The target is a gamma subunit family protein of sarcosine oxidase from Alphaproteobacteria: MAFNSTVETLPEMGRFSLRCKRENTVAMSKALGFELPSSISEIAQSGNRSVLKLGPDEWMLTCPMEERSAIERSFAAIYPDAVHSLTDISSREVSIRISGPEAEELLTTSCPRDLSELKSGRGVRTIFDSVQVILTREDRDQFRLDVWRSFVPHVMGLLTVAVAEFECGL

The starting binder is a nanobody (VHH): EVQLVESGGGLVQAGGSLRLSCAASGSISIYNIMRWYRQAPGKQRELVASISSDGRTDYVDSVKGRFTISRDNAENTLYLQMNSLKPEDTAVYYCWDLTYRGVLKPYWGQGTQVTVSS

The site combines a target helix, running from about P153 to E167, with a strand spanning T6 to T9. The nanobody's CDR3 pairs with the strand through backbone hydrogen bonds, from G102 to target T9 and from L104 to target V7. Binder W96, L98, Y100, L104 and P106 lie against the helix, joined by Y31, I33 and R35 of CDR1. Numbering is sequential along each chain and follows no antibody scheme.

All structures here are predictions, and each change in binding is a computational assessment of them, with nothing measured. Every variant is compared with the parent sequence, meaning the best design up to that point.

## Variant 1: L98S

The CDR3 replacement L98S is computed to be strongly unfavorable. Leucine rests on target T160, V163 and A164, whereas the serine variant cannot be placed reliably on the target. A small, polar side chain probably leaves this largely nonpolar stretch of helix uncovered. L98 stays.

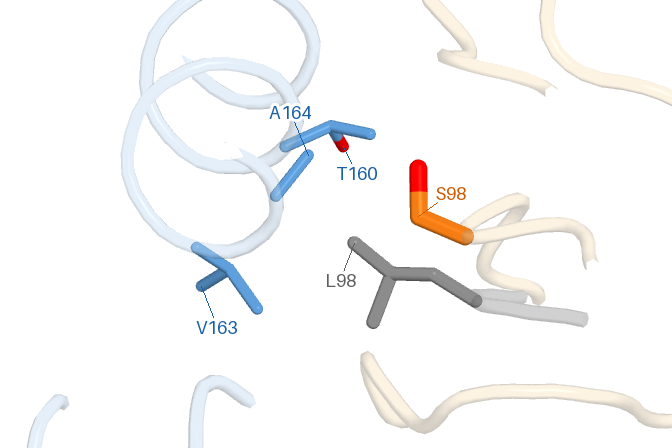
L98S beside target T160, V163 and A164, with the old side chain in gray, the new one in orange and target residues in blue. Each close-up shows one of several predicted models, with close polar atoms joined by dashes; the discussion ignores those that don't recur across predictions.

## Variant 2: Y100K

Y100K is expected to reduce affinity. The CDR3 tyrosine hydrogen-bonds to target T9 and lies against both T9 and M156, bridging strand and helix. With lysine, the model finds no dependable binding arrangement. A flexible, charged chain is presumably a poor substitute for the broad ring, and the parent sequence is kept.

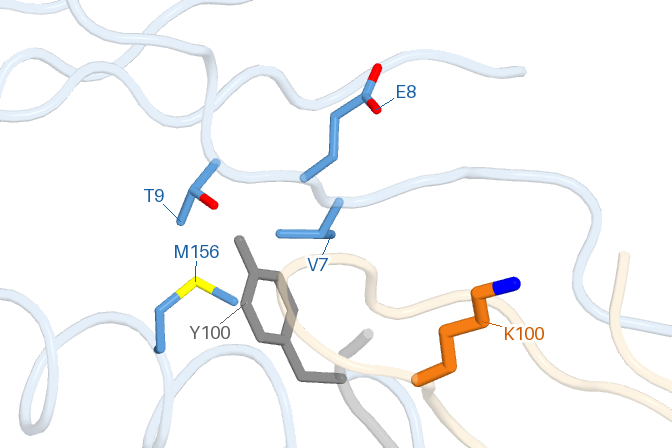
Y100K with target V7, E8, T9 and M156.

## Variant 3: G102R

G102R is computed to be favorable. Arginine keeps the backbone hydrogen bond that glycine makes with target T9 and adds no steady contact of its own. In CDR1, I30 now meets target P153, while Y31 exchanges P153 for target V161. Replacing a flexible glycine may steady the paired backbone, although the contacts do not establish a cause. G102R is carried forward.

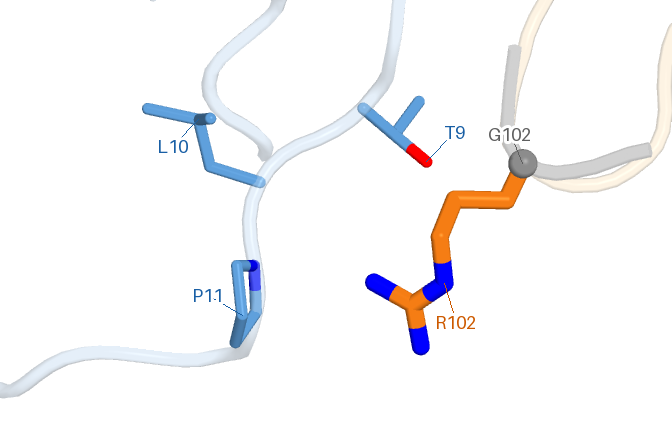
G102R near target T9, L10 and P11.

## Variant 4: N32I

In CDR1, N32I is expected to reduce affinity sharply. Asparagine only grazes target T160, and isoleucine makes fuller contact with it. However, binder Y31 loses target G157 and T160, and binder I30 loses P153. Binder V103 and P106 gain contacts with target T6 and F3, respectively, but the disturbance to CDR1 seems to outweigh these gains. N32 is retained.

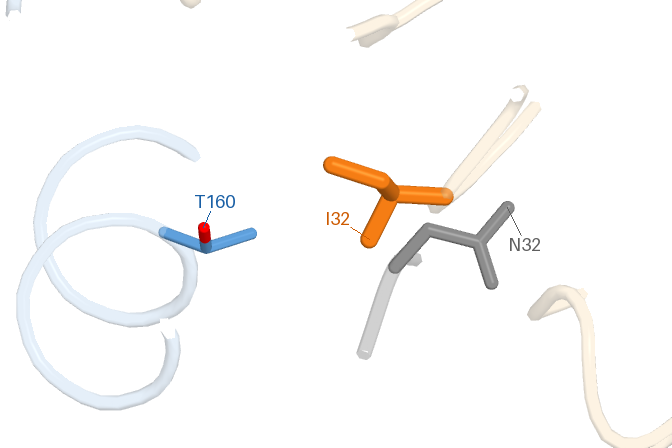
N32I next to target T160.

## Variant 5: L104R

The replacement L104R is computed to be highly unfavorable. Leucine sits between target V7 on the strand and T160 and V163 on the helix, with its backbone bonded to V7. No trustworthy complex emerges for arginine, whose long, charged side chain is probably hard to bury in this hydrophobic groove. The parent sequence stands.

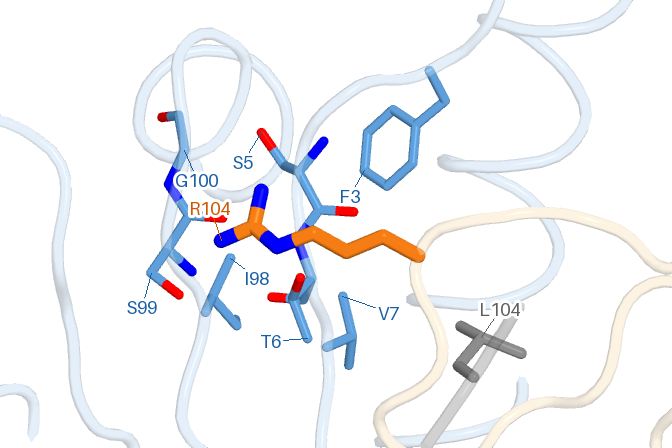
L104R laid onto the parent's pose, with target residues including F3, S5, T6 and V7.

## Variant 6: Y31T+R102W

Together, Y31T+R102W are expected to reduce affinity greatly. Y31 covers target G157, T160 and V161, of which threonine reaches only G157. Tryptophan at binder position 102 preserves the backbone bond to target T9. The smaller footprint on the helix is a plausible cause, but a cost from tryptophan cannot be excluded. Neither replacement is kept.

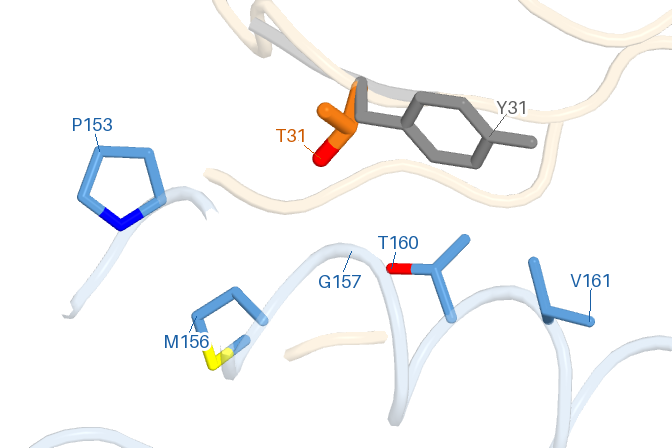
Y31T with target P153, M156, G157, T160 and V161.

## Variant 7: N32Q

N32Q is computed to be unfavorable. Glutamine lacks even the marginal contact that asparagine has with target T160. Binder Y31 shifts from target T160 and V161 to P153 and M156, binder I30 loses P153, and binder P106 gains target F3. Since both replacements of N32 rearrange its neighbors' contacts, asparagine may help to shape CDR1. It remains in place.

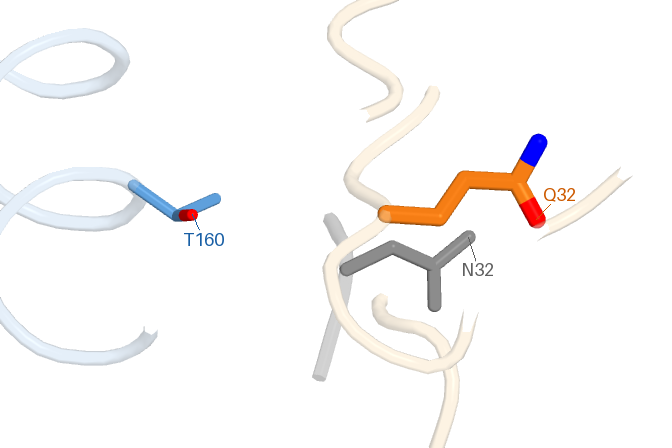
N32Q alongside target T160.

## Variant 8: Y100V+R101G

The pair Y100V+R101G is expected to reduce affinity substantially. Valine touches target M156 and T160 but gives up the tyrosine's hydrogen bond and packing with T9. R101 has no lasting target contact, and glycine merely brushes T9. Binder Y31 also slips off target T160 and V161. Loss of the ring, a looser loop or both could be responsible, and the variant is set aside.

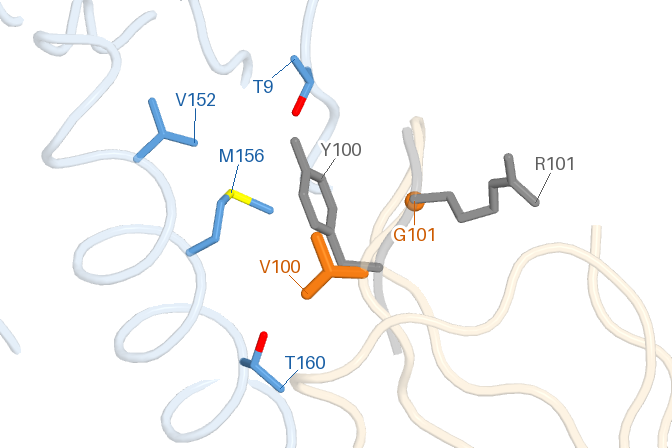
Y100V+R101G with target T9, V152, M156 and T160.

## Variant 9: L98Q

L98Q is computed to be very unfavorable. Leucine's fit against target T160, V163 and A164 gives way to a complex that cannot be modelled with confidence. Glutamine is much closer to leucine in size than serine is, so the two results together suggest that nonpolar character matters here. L98 is again retained.

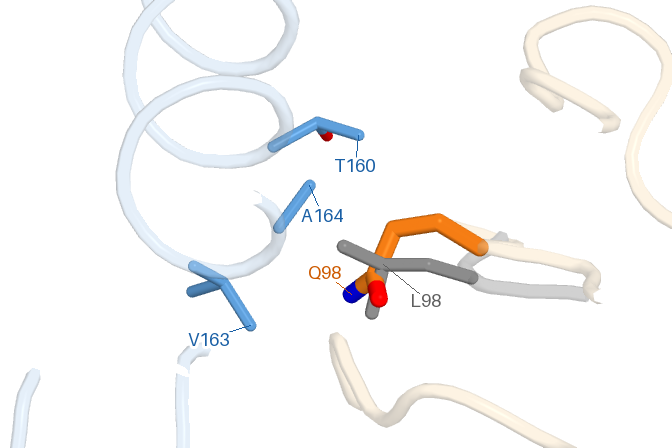
L98Q facing target T160, V163 and A164.

## Variant 10: R102I+L104I

With R102I+L104I, predicted affinity is essentially unchanged. Both positions keep their backbone bonds to the target strand. I104 adds target M156 and L159 to the leucine's contacts with V7, T160 and V163, while CDR1 loses contacts with target P153, T160 and V161. Gains and losses may cancel, and the parent sequence is kept.

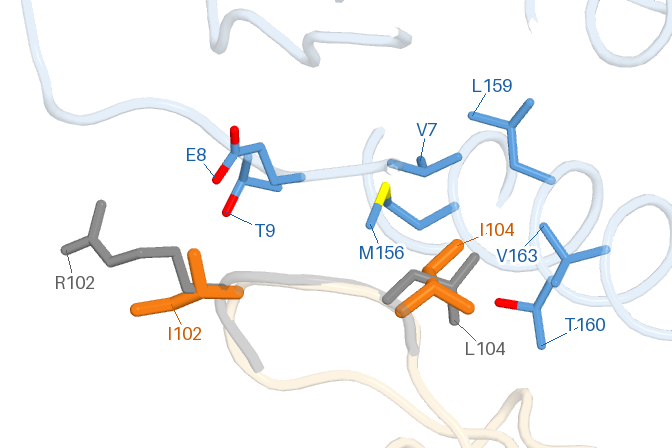
R102I+L104I with target V7, E8, T9, M156, L159, T160 and V163.

## Variant 11: Y100F+L104I

Y100F+L104I is expected to enhance affinity. Phenylalanine stays on target M156 but lacks the tyrosine's hydrogen bond and packing with T9, a residue that binder R102 now engages more fully. I104 again extends to target M156 and L159, and CDR1 shifts, with Y31 moving from target T160 and V161 to P153.

Isoleucine branches closer to the backbone than leucine and may fit the groove better, while the tyrosine hydroxyl appears dispensable in this setting. Neither replacement is tested alone, so the gain belongs to the pair. Both join G102R in the parent sequence.

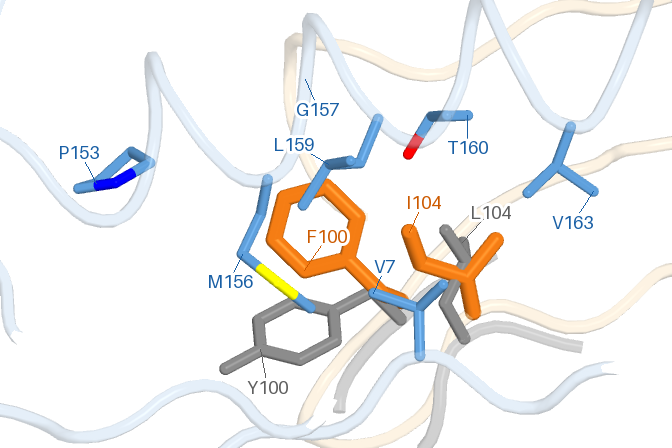
Y100F+L104I among target residues including V7, M156, L159, T160 and V163.

## Variant 12: R102H

R102H is computed to be roughly neutral. In the current parent, arginine forms a salt bridge with target E8 in addition to its contacts with T9. Histidine loses the salt bridge but keeps the backbone pairing and makes its own hydrogen bond to T9. The charge pair therefore seems inessential, though R102 is retained.

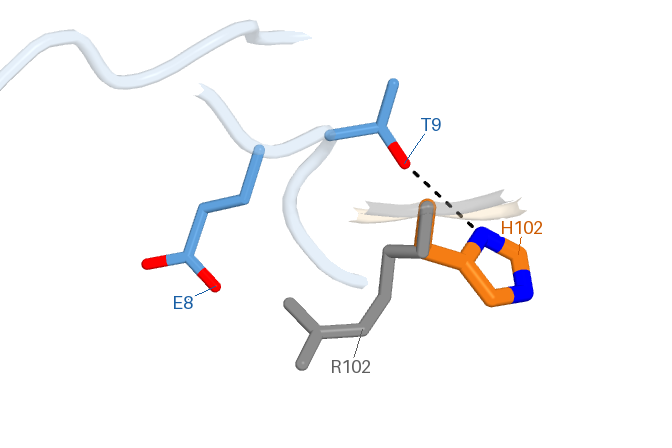
R102H beside target E8 and T9.

## Variant 13: R101D

The charge reversal R101D is expected to enhance affinity. Neither arginine nor aspartate touches the target consistently, so the contacts do not explain the result. An effect on the CDR3 turn or on overall charge is possible. R101D enters the parent sequence.

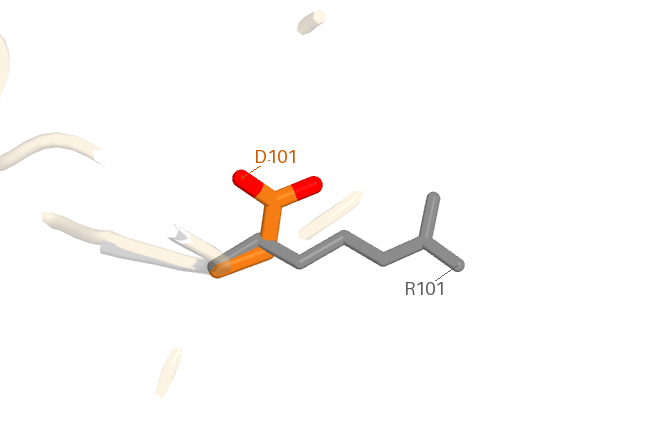
R101D, with no target residue close enough to be drawn.

## Variant 14: Y59N+I104A

Y59N+I104A is computed to be strongly unfavorable. Y59 in CDR2 has no stable target contact, whereas I104 fills the space lined by target V7, M156, L159, T160 and V163. The variant has no well-defined binding mode. Alanine would leave much of the groove empty, which is the likelier explanation, although Y59N might also disturb the nanobody itself. Both are discarded.

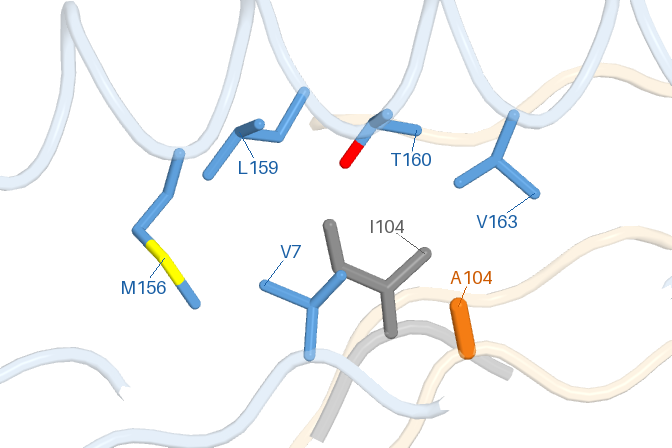
I104A with target V7, M156, L159, T160 and V163.

## Variant 15: I30S+Y31F+V103K

The combination I30S+Y31F+V103K is computed to be favorable. Y31 touches target P153 and G157, while phenylalanine lies farther along the helix, on G157, T160 and V161. S30 skims target P153, where I30 has no steady contact, and binder R35 gains target C168. K103 rests against target E8 as valine does, without a salt bridge.

A wholly nonpolar ring may suit this helix face, and lysine may complement the nearby glutamate, but the contributions cannot be separated. All three replacements are carried forward.

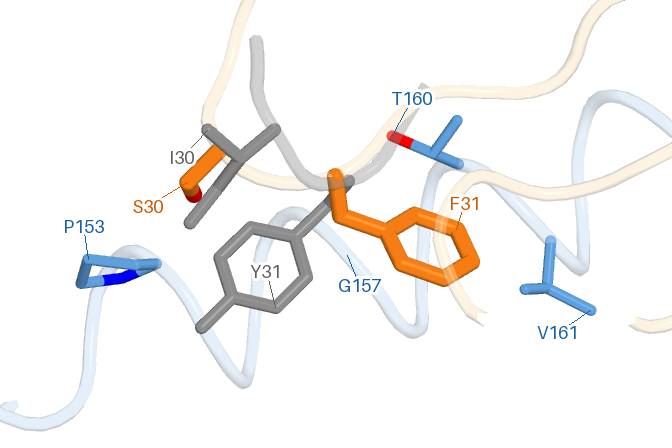
I30S+Y31F near target P153, G157, T160 and V161.

## Variant 16: I33L

I33L is expected to reduce affinity markedly. Isoleucine sits on target T160 and V161, whereas leucine makes only glancing contact with A164. Binder F31 also loses target G157 and V161, and binder R35 loses C168, although binder P106 gains target F3. Because the two side chains are isomers, the result points to shape: isoleucine's branching probably helps to seat CDR1 on the helix. I33 stays.

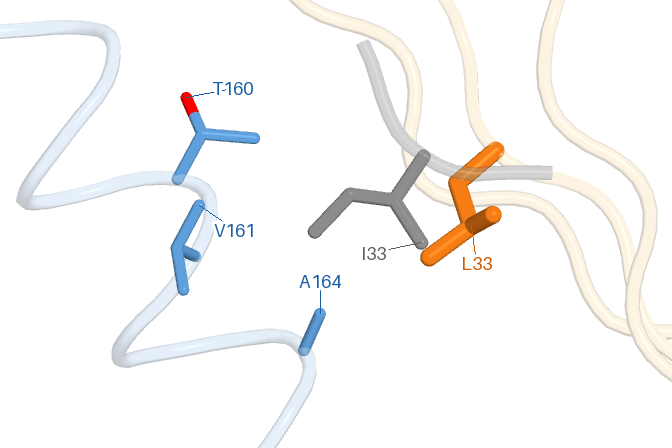
I33L with target T160, V161 and A164.

## Variant 17: F100Q+I104T

F100Q+I104T is computed to be highly unfavorable. In the parent, F100 and I104 both contact target M156, and I104 spans the groove from target V7 to V163. The variant's position on the target is uncertain. Threonine preserves the branching of isoleucine, but both new residues are smaller and more polar, which probably weakens this hydrophobic cluster. Neither is adopted.

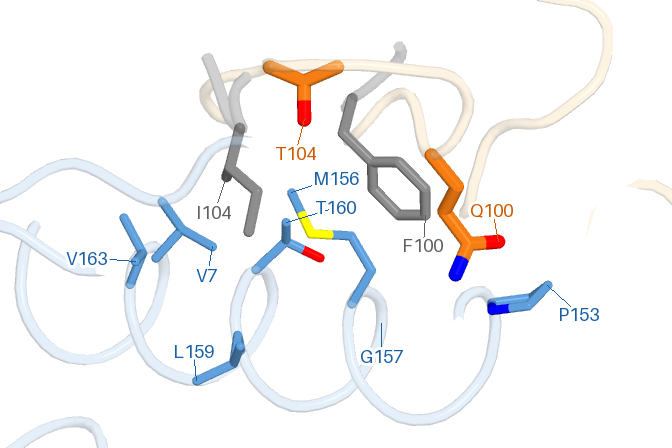
F100Q+I104T among target residues including V7, M156, L159, T160 and V163.

## Variant 18: F31L+I33T+Y59S

Combined, F31L+I33T+Y59S are expected to reduce affinity greatly. L31 holds none of the ring's contacts with target G157, T160 and V161, and T33 leaves T160 and V161 to graze A164. S59 loses the tyrosine's faint contact with target L170, and binder R35 no longer lies against A164. CDR1 appears to lose much of its hold on the helix, though no single replacement can be blamed. The parent sequence is unchanged.

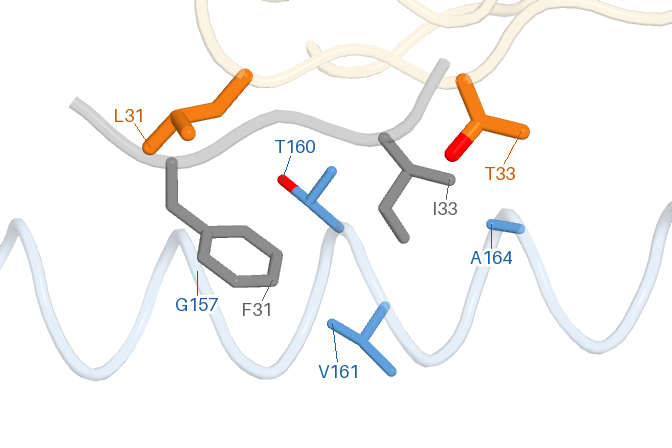
F31L+I33T facing target G157, T160, V161 and A164.

## The resulting design

The best design overall carries I30S+Y31F+Y100F+R101D+G102R+V103K+L104I: EVQLVESGGGLVQAGGSLRLSCAASGSISSFNIMRWYRQAPGKQRELVASISSDGRTDYVDSVKGRFTISRDNAENTLYLQMNSLKPEDTAVYYCWDLTFDRKIKPYWGQGTQVTVSS

It is computed to be far more favorable than the starting nanobody, and its interface is predicted with confidence. Alongside the CDR contacts, framework residue L47 meets target C168 and L170.

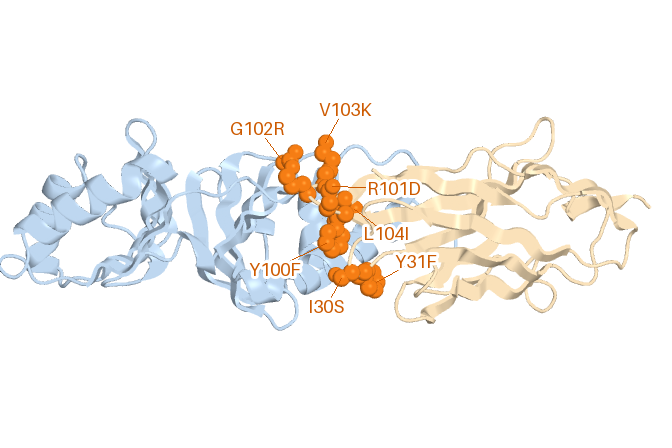
The whole final complex, with the target in pale blue, the binder in pale orange and side chains that differ from the start as orange spheres.

The predictions favor a binder that pairs its backbone with the target strand and covers the adjacent helix with closely fitting nonpolar side chains. Binder positions 102 and 104 supply the backbone bonds to target T9 and V7. The hydrophobic center calls for leucine at 98, isoleucine or leucine at 104, and isoleucine at 33, flanked by aromatic rings at 31 and 100, both phenylalanine in the best design. Toward the end of the helix, binder R35 bonds to the backbone of target A164 and binder W96 lies on E167, although neither is varied.

The margins allow more choice. At binder position 102, arginine is favored over glycine and histidine does about as well. Aspartate is favored over arginine at 101, and serine at 30 and lysine at 103 are accommodated. The predictions argue against polar residues at 98, a positive charge at 100 or 104, and combinations that remove either aromatic ring or shrink residue 104. They also disfavor N32I and even the conservative N32Q and I33L, suggesting that CDR1 needs a particular shape as well as suitable chemistry.